Side-chain changes in a minibinder against Cmr5

Target sequence: MPDLGQQRAAHAWRCVLQECSKEYTNLAKSAPALIMSNGLMPTLAFYKAKNKEHHQALLKHLLEWLKNRFSEIEKADFAATMKFLHSSESANYRRATEETLELLRWIRQFAPAISGDPAEE

Starting binder sequence: DEEDEEEFEELAEEFKEMFKEAGLDTDELDKVLEEARDNPFVQLMLAAFGMAAADDDDEEEKKEVLENILEFLKEVAEENQ

Structure prediction before any mutation:
């Protein structure tokens, strides 16, 4: 049985394989800082409002992982996830944030490998 | 809190201004803003969406973003009656 870390990495790899765009890669690189500064819910709302293809793709990937981690989320869509996060206690909100950041660590490692552009520095 | 009410009123006025500049009708926005006074979830969504709307340079994309925001806020407000 694969452990949670293996499942998270596998999900991230599938996400990156669906997306080859440089815009997606750049968005994924900036996402952790936005989450740390503004919180998980505002970050998800930001992507929903911008609604370009790469925002839609990254948002979808994060929502799918959160659905996998929290059975209280009825669907892997924006409204259901925001309803859960809004009503959840701080411990669950913190766990959701941690799961999102951990997934983004893998996405950020895998995305440049697919795009072929090494990070500067 | 009185400071929180002032921040909300400033945010609400910024959204109304953005809608007017984009040529969008503010009647539905006004209804959502009235509901937001008593709804912390809608207030949080307004603040988060303000970041997205403020970030656009393109007037047509900004209008599209504002329309996306309004449609979502209407759905949230109706669910929290």
């Amino acid at each position: 049985m694969p452990d949670l870390g293996q499942q998270r990495a596998a999900h991230a790899w599938r996400c990156v394989l669906q997306e080859c765009s440089k815009e997606y890669t750049n968005l994924a690189k900036s996402a952790p800082a936005l989450i740390m500064s503004n919180g998980l819910m505002p970050t998800l709302a930001f992507y929903k409002a911008k609604n370009k293809e790469h925002h839609q793709a990254l948002l979808k990937h994060l929502l799918e992982w959160l659905k996998n981690r929290f059975s209280e989320i009825e669907k892997a869509d924006f409204a259901a996830t925001m309803k859960f996060l809004h009503s959840s206690e701080s411990a669950n909100y913190r766990r959701a944030t941690e799961e999102t950041l951990e997934l983004l660590r893998w996405i950020r490692q895998f995305a440049p490998a697919i795009s072929g552009d090494p990070a500067e520095e | 809190d009185e400071e929180d009410e002032e921040e909300f009123e400033e945010l609400a006025e910024e959204f109304k201004e953005m809608f007017k500049e984009a040529g969008l009708d503010t009647d539905e926005l006004d209804k959502v803003l009235e509901e937001a006074r008593d709804n912390p979830f809608v207030q949080l969504m307004l603040a988060a969406f303000g970041m997205a709307a403020a970030d656009d340079d393109d007037e047509e994309e900004k209008k599209e973003v504002l329309e996306n925001i309004l449609e979502f806020l209407k759905e949230v407000a109706e669910e929290n009656q």

The target was the CRISPR type III-B/RAMP module-associated protein Cmr5 from a Deltaproteobacteria bacterium. Its site was mostly helical, with a nonpolar surface including M41, P42, A45, F46, A49, F78 and M82, bordered by K50 and K52. The 81-residue binder met it mainly through helices 3 and 4. All structures and binding outcomes described here were computed, not measured. Each mutant was compared with the reference, the best design up to that point.

The first mutant, E61K, replaced a glutamate on binder helix 4 that formed a salt bridge with target K52. Predicted binding was weaker. The mutant could not be placed reliably on the target, perhaps because an attraction had become a repulsion between lysines.

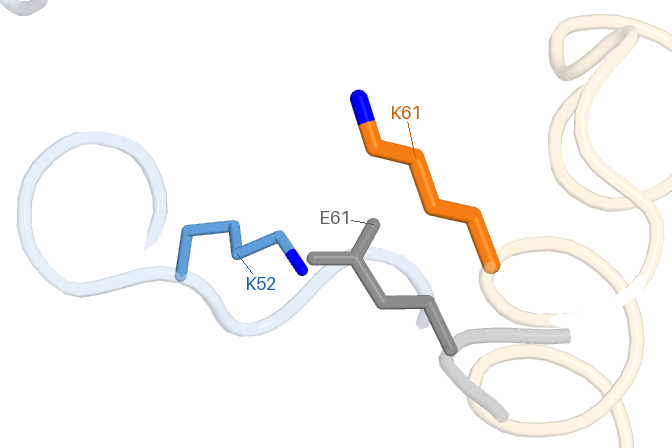
E61K beside target K52, with the old side chain in gray, the new one in orange and target residues in blue. Only one of the repeated predictions is pictured each time, with dashes for its possible hydrogen bonds; a bond that most other predictions lack is treated as absent in the text.

F49I changed a helix 3 phenylalanine that lay against target A45 and A49. The modelled interface deteriorated, and the binding arrangement became uncertain. A shorter, branched side chain may have covered these small alanines less well than a flat ring.

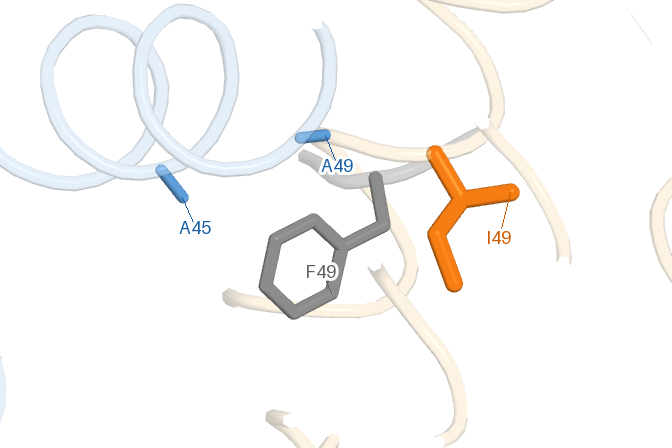
F49I with target A45 and A49.

In N68V, valine replaced a helix 4 asparagine that only grazed target A49 and N51. The change was computed to be unfavorable. No dependable pose emerged, and such faint original contacts did not readily explain the loss.

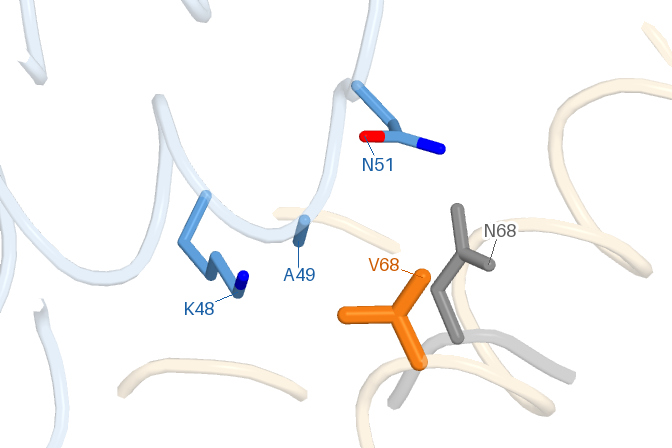
N68V with target K48, A49 and N51.

F41Y added a hydroxyl to the helix 3 ring that rested on target M82 and H86. The calculation disfavored it and left the binder's position unresolved. The hydroxyl may have lacked either room or a polar partner.

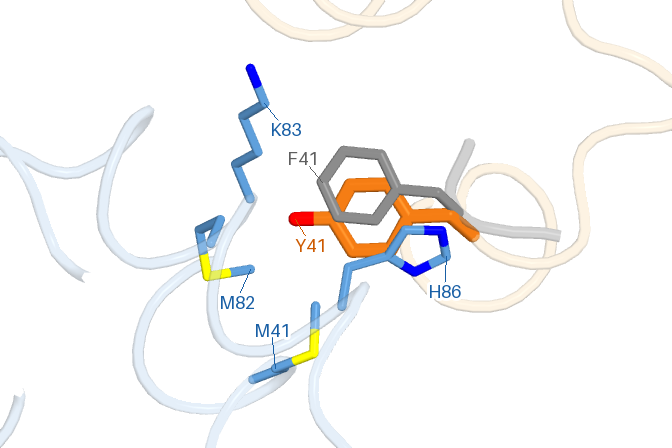
F41Y laid onto the earlier design's pose, with target M41, M82, K83 and H86.

E61R put arginine in place of the glutamate paired with target K52. It was predicted to destabilize the complex, for which no trustworthy model resulted. Like the lysine mutant, it suggested that positive charge was ill suited to this lysine-rich edge.

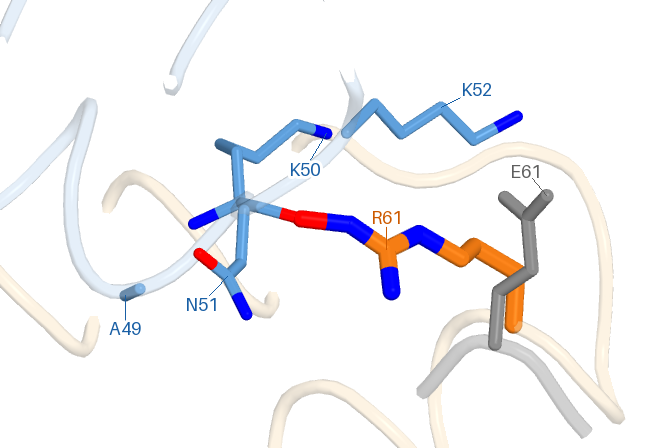
E61R with target A49, K50, N51 and K52.

A52N enlarged a helix 3 alanine in contact with target F46. Predicted binding was essentially unchanged, so the reference was kept. The asparagine still met F46 and hydrogen-bonded to target N38, while binder E64 gained a salt bridge with target K52. The cost of taking polar groups out of water may have offset these additions.

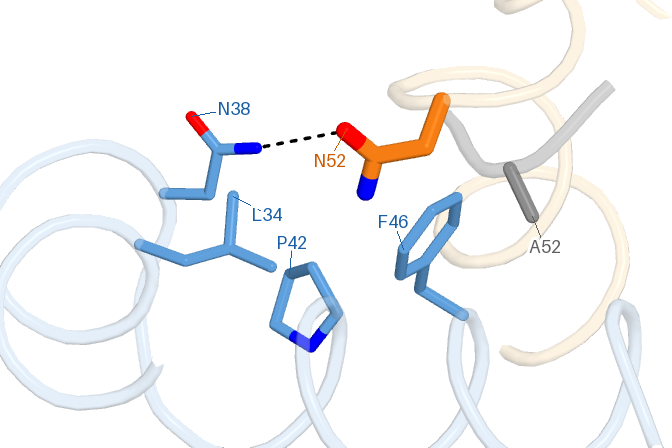
A52N with target L34, N38, P42 and F46, the old binder laid onto the new pose.

D56P replaced a binder loop aspartate that formed a salt bridge with target K50. The calculation was neutral toward it, and it was not adopted. Proline made no lasting contact with the target, so this probably exposed ion pair seemed to contribute little.

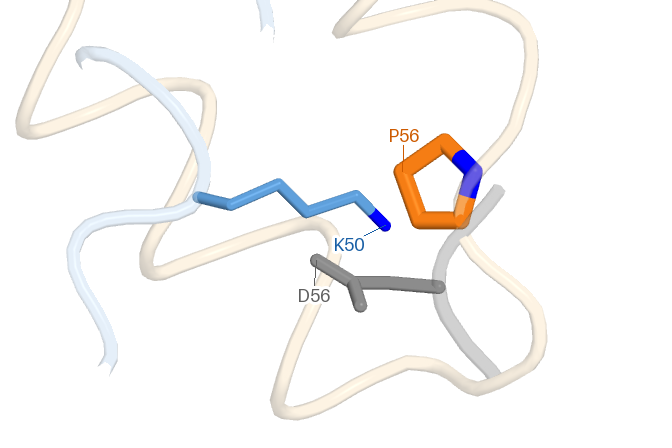
D56P with target K50.

F41L exchanged the ring against target M82 and H86 for an aliphatic side chain. Predicted binding weakened, and the mutant had no well-defined placement. Nonpolar character alone was apparently not enough here.

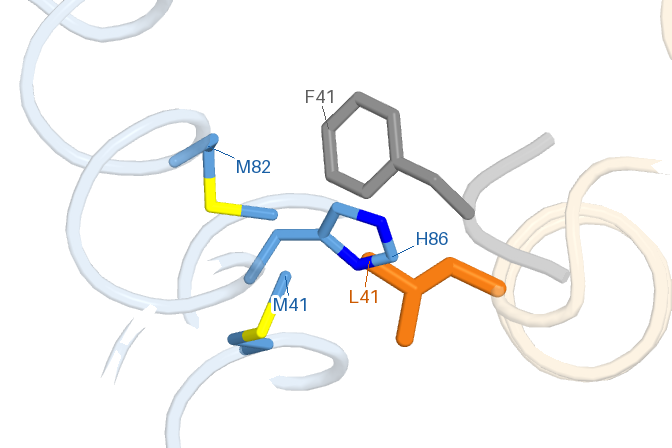
F41L laid onto the earlier design's pose, with target M41, M82 and H86.

A48T altered a helix 3 alanine that sat against target P42. The change was disfavored, leaving the docking in doubt. Threonine may have crowded this close approach, and its branching also suits helices less well.

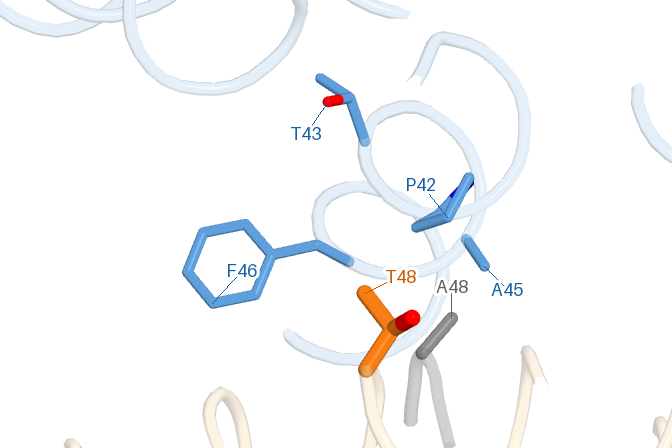
A48T laid onto the earlier design's pose, with target P42, T43, A45 and F46.

M45D introduced an acid where a helix 3 methionine touched target M82. The modelled interface deteriorated, with no reliable geometry to inspect. A short, charged side chain was probably a poor substitute on this nonpolar surface.

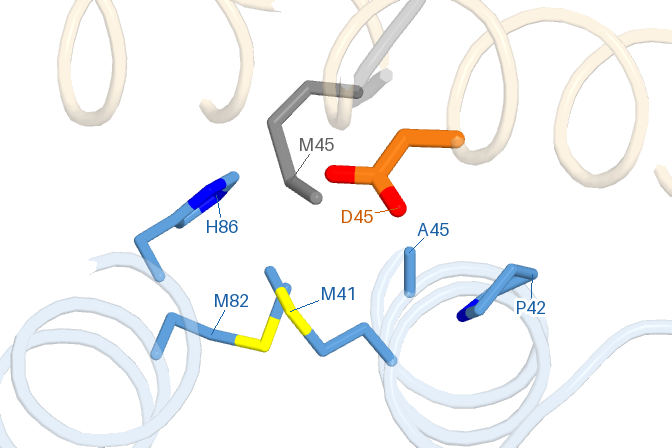
M45D with target M41, P42, A45, M82 and H86.

N68Q lengthened the binder amide that brushed target A49 and N51. It was computed to be unfavorable, and its pose was uncertain. Since valine had also fared worse, asparagine's particular combination of length and polarity may have mattered.

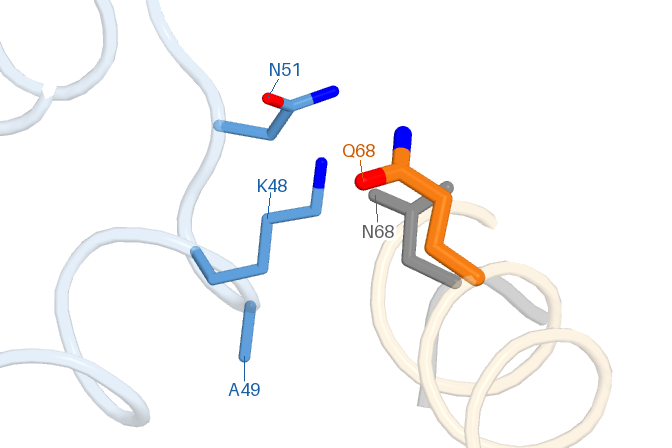
N68Q laid onto the earlier design's pose, with target K48, A49 and N51.

F72I replaced the helix 4 ring that leaned on target F78. The modelled interface improved greatly, and this mutant became the reference. Isoleucine touched target K48 as well as F78. Elsewhere, binder M51 gained contacts with target L34 and F46, and binder D55 formed a salt bridge with target K50. These distant gains suggested that the smaller side chain let the whole binder seat better.

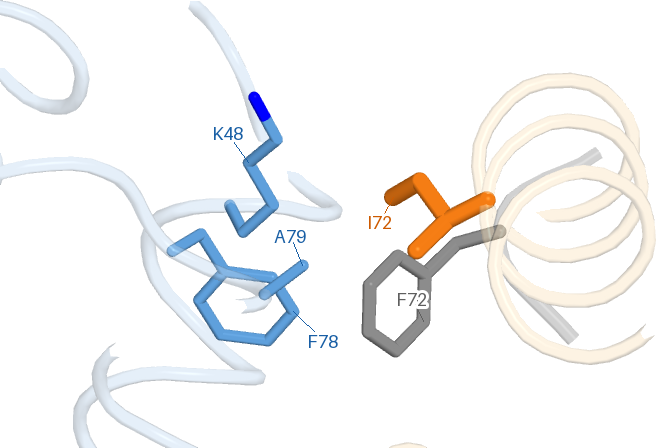
F72I with target K48, F78 and A79.

P40D, made on the F72I background, changed a helix 3 proline that only skimmed target H86. Predicted binding was stronger, and the design carrying F72I+P40D became the reference. The aspartate made equally little contact with H86, so the contacts did not explain the gain. An acid near the start of a helix can stabilize it, which may have helped.

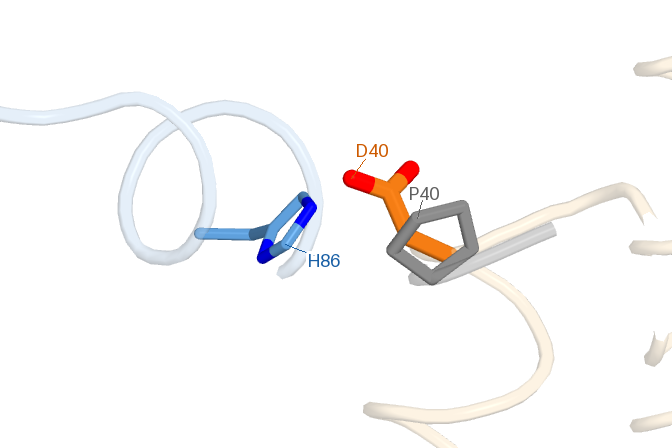
P40D with target H86.

F49L removed a binder ring that in this reference touched target A45, A49 and F78. It was predicted to destabilize the complex severely. Leucine retained only A45. Binder I69 lost target A49, although binder I72 picked it up and binder A48 gained target P42. As with isoleucine, the aliphatic side chain seemed unable to span the patch that phenylalanine covered.

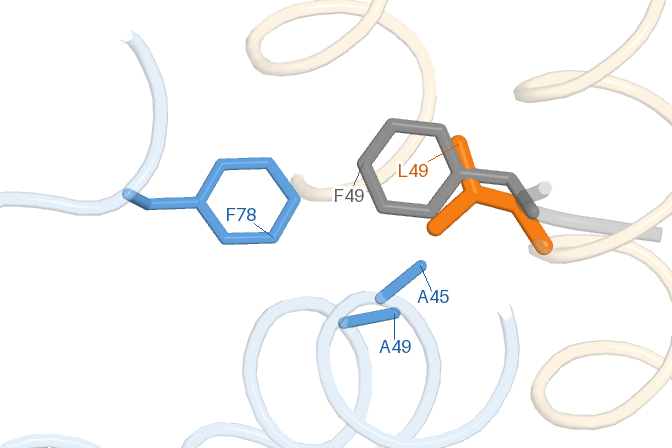
F49L with target A45, A49 and F78.

M51W enlarged a helix 3 methionine lying among target L34, N38, P42 and F46. The calculation disfavored the change. Tryptophan touched the same residues, so the contacts offered no explanation, though a rigid ring may have fitted less comfortably than a flexible chain.

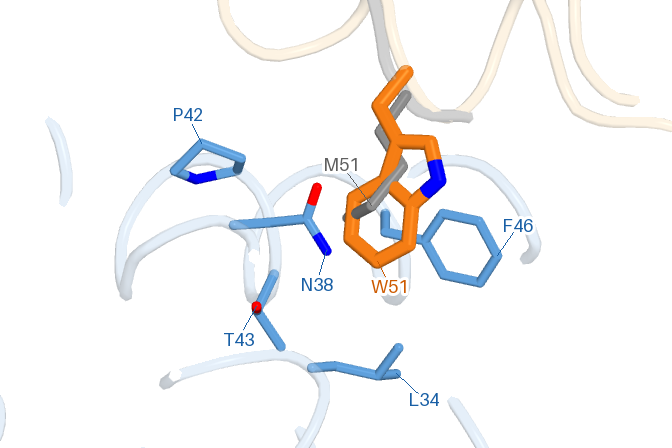
M51W with target L34, N38, P42, T43 and F46.

M45G removed the binder side chain that now reached target F78 and M82. Predicted binding was much weaker. Glycine held no steady contact, and binder L44, F49 and M51 lost target M41, F78 and L34, respectively. New contacts from binder D40, A48 and A52 did not compensate. Together with M45D, this pointed to a need for nonpolar bulk, although both replacements could also have weakened the helix.

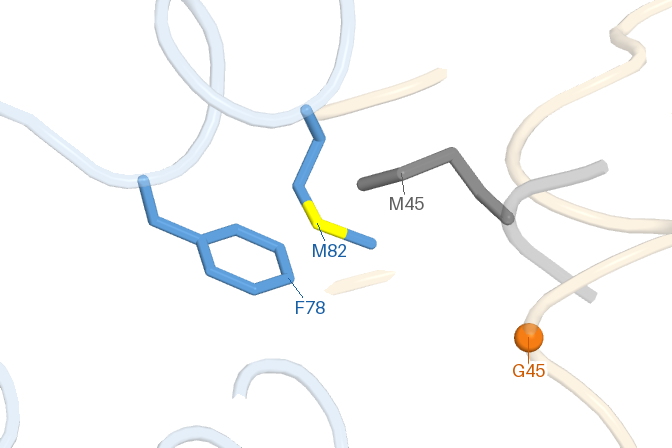
M45G with target F78 and M82.

F41E placed a charge where the binder ring met target M82, K83 and H86. It was computed to be highly unfavorable. Glutamate kept only K83, while binder M51 lost target L34 and F46, and binder D55 lost F46. The ring had probably helped hold all of helix 3 in position, which proximity to a lysine could not replace.

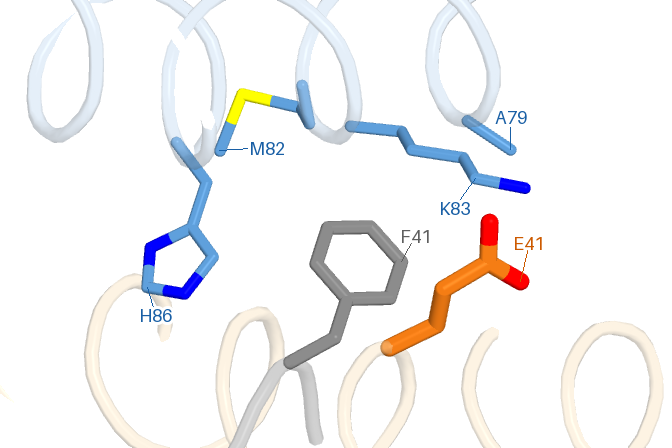
F41E with target A79, M82, K83 and H86.

F41L, now on the F72I+P40D background, again replaced the ring against target M82, K83 and H86. The modelled interface deteriorated. Leucine kept M82 and H86 but not K83. Binder L44 and A48 gained target P42 and binder M45 gained target A45, whereas binder L44, F49 and M51 lost target H86, F78 and L34, respectively. The helix appeared to shift, consistent with a need for phenylalanine's particular shape.

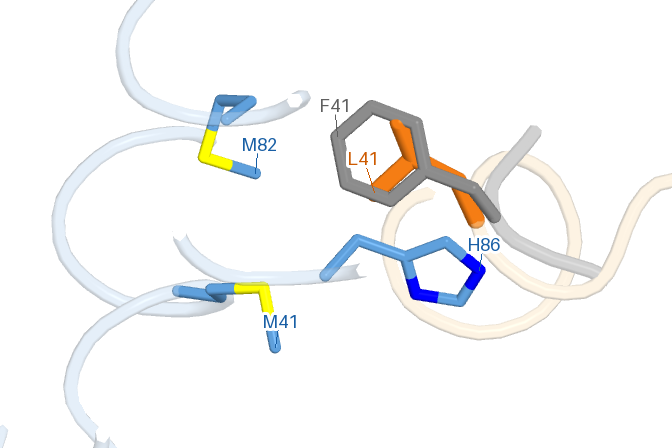
F41L with target M41, M82 and H86, the old binder laid onto the new pose.

M51S shortened the binder methionine that contacted target L34, N38, P42 and F46. The change was strongly disfavored. Serine made only glancing contact with F46. Taken with the tryptophan mutant, this suggested that the position needed nonpolar reach without excess bulk.

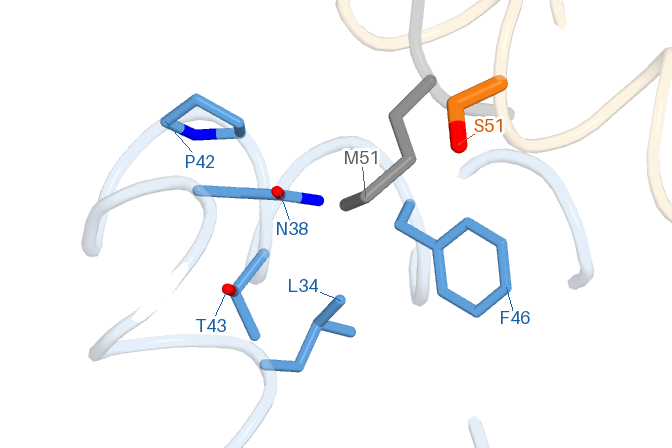
M51S with target L34, N38, P42, T43 and F46.

The best design overall carried F72I+P40D. Its predicted binding was far stronger than that of the starting design, and its interface was modelled with confidence.

Final binder sequence: DEEDEEEFEELAEEFKEMFKEAGLDTDELDKVLEEARDNDFVQLMLAAFGMAAADDDDEEEKKEVLENILEILKEVAEENQ

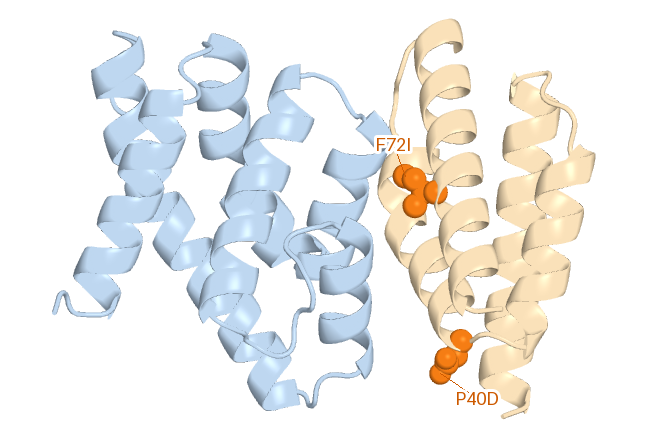
The final complex, with the target in pale blue, the binder in pale orange and side chains that differ from the start as orange spheres.

The predictions favored a closely fitted nonpolar face on binder helix 3. They preferred phenylalanine at 41, against target M82, K83 and H86, and at 49, across target A45, A49 and F78. Methionine was preferred at 45, against target F78 and M82, and at 51, among target L34, N38, P42 and F46. Alanine was favored over threonine at 48, while 52 tolerated asparagine. The largest predicted gain came from isoleucine in place of phenylalanine at binder position 72, beside target K48, with a further gain from aspartate at 40.

At the polar edge, the final model paired binder D55, D57 and E61 with target K50, and binder E64 with target K52, while binder N68 hydrogen-bonded to the backbone of target A49. The salt bridge from binder D56 had appeared dispensable in the starting design. The calculations argued against positive charge at binder position 61, valine or glutamine at 68, tyrosine or glutamate at 41, aliphatic replacements at 41 or 49, short side chains at 45 or 51, and tryptophan at 51.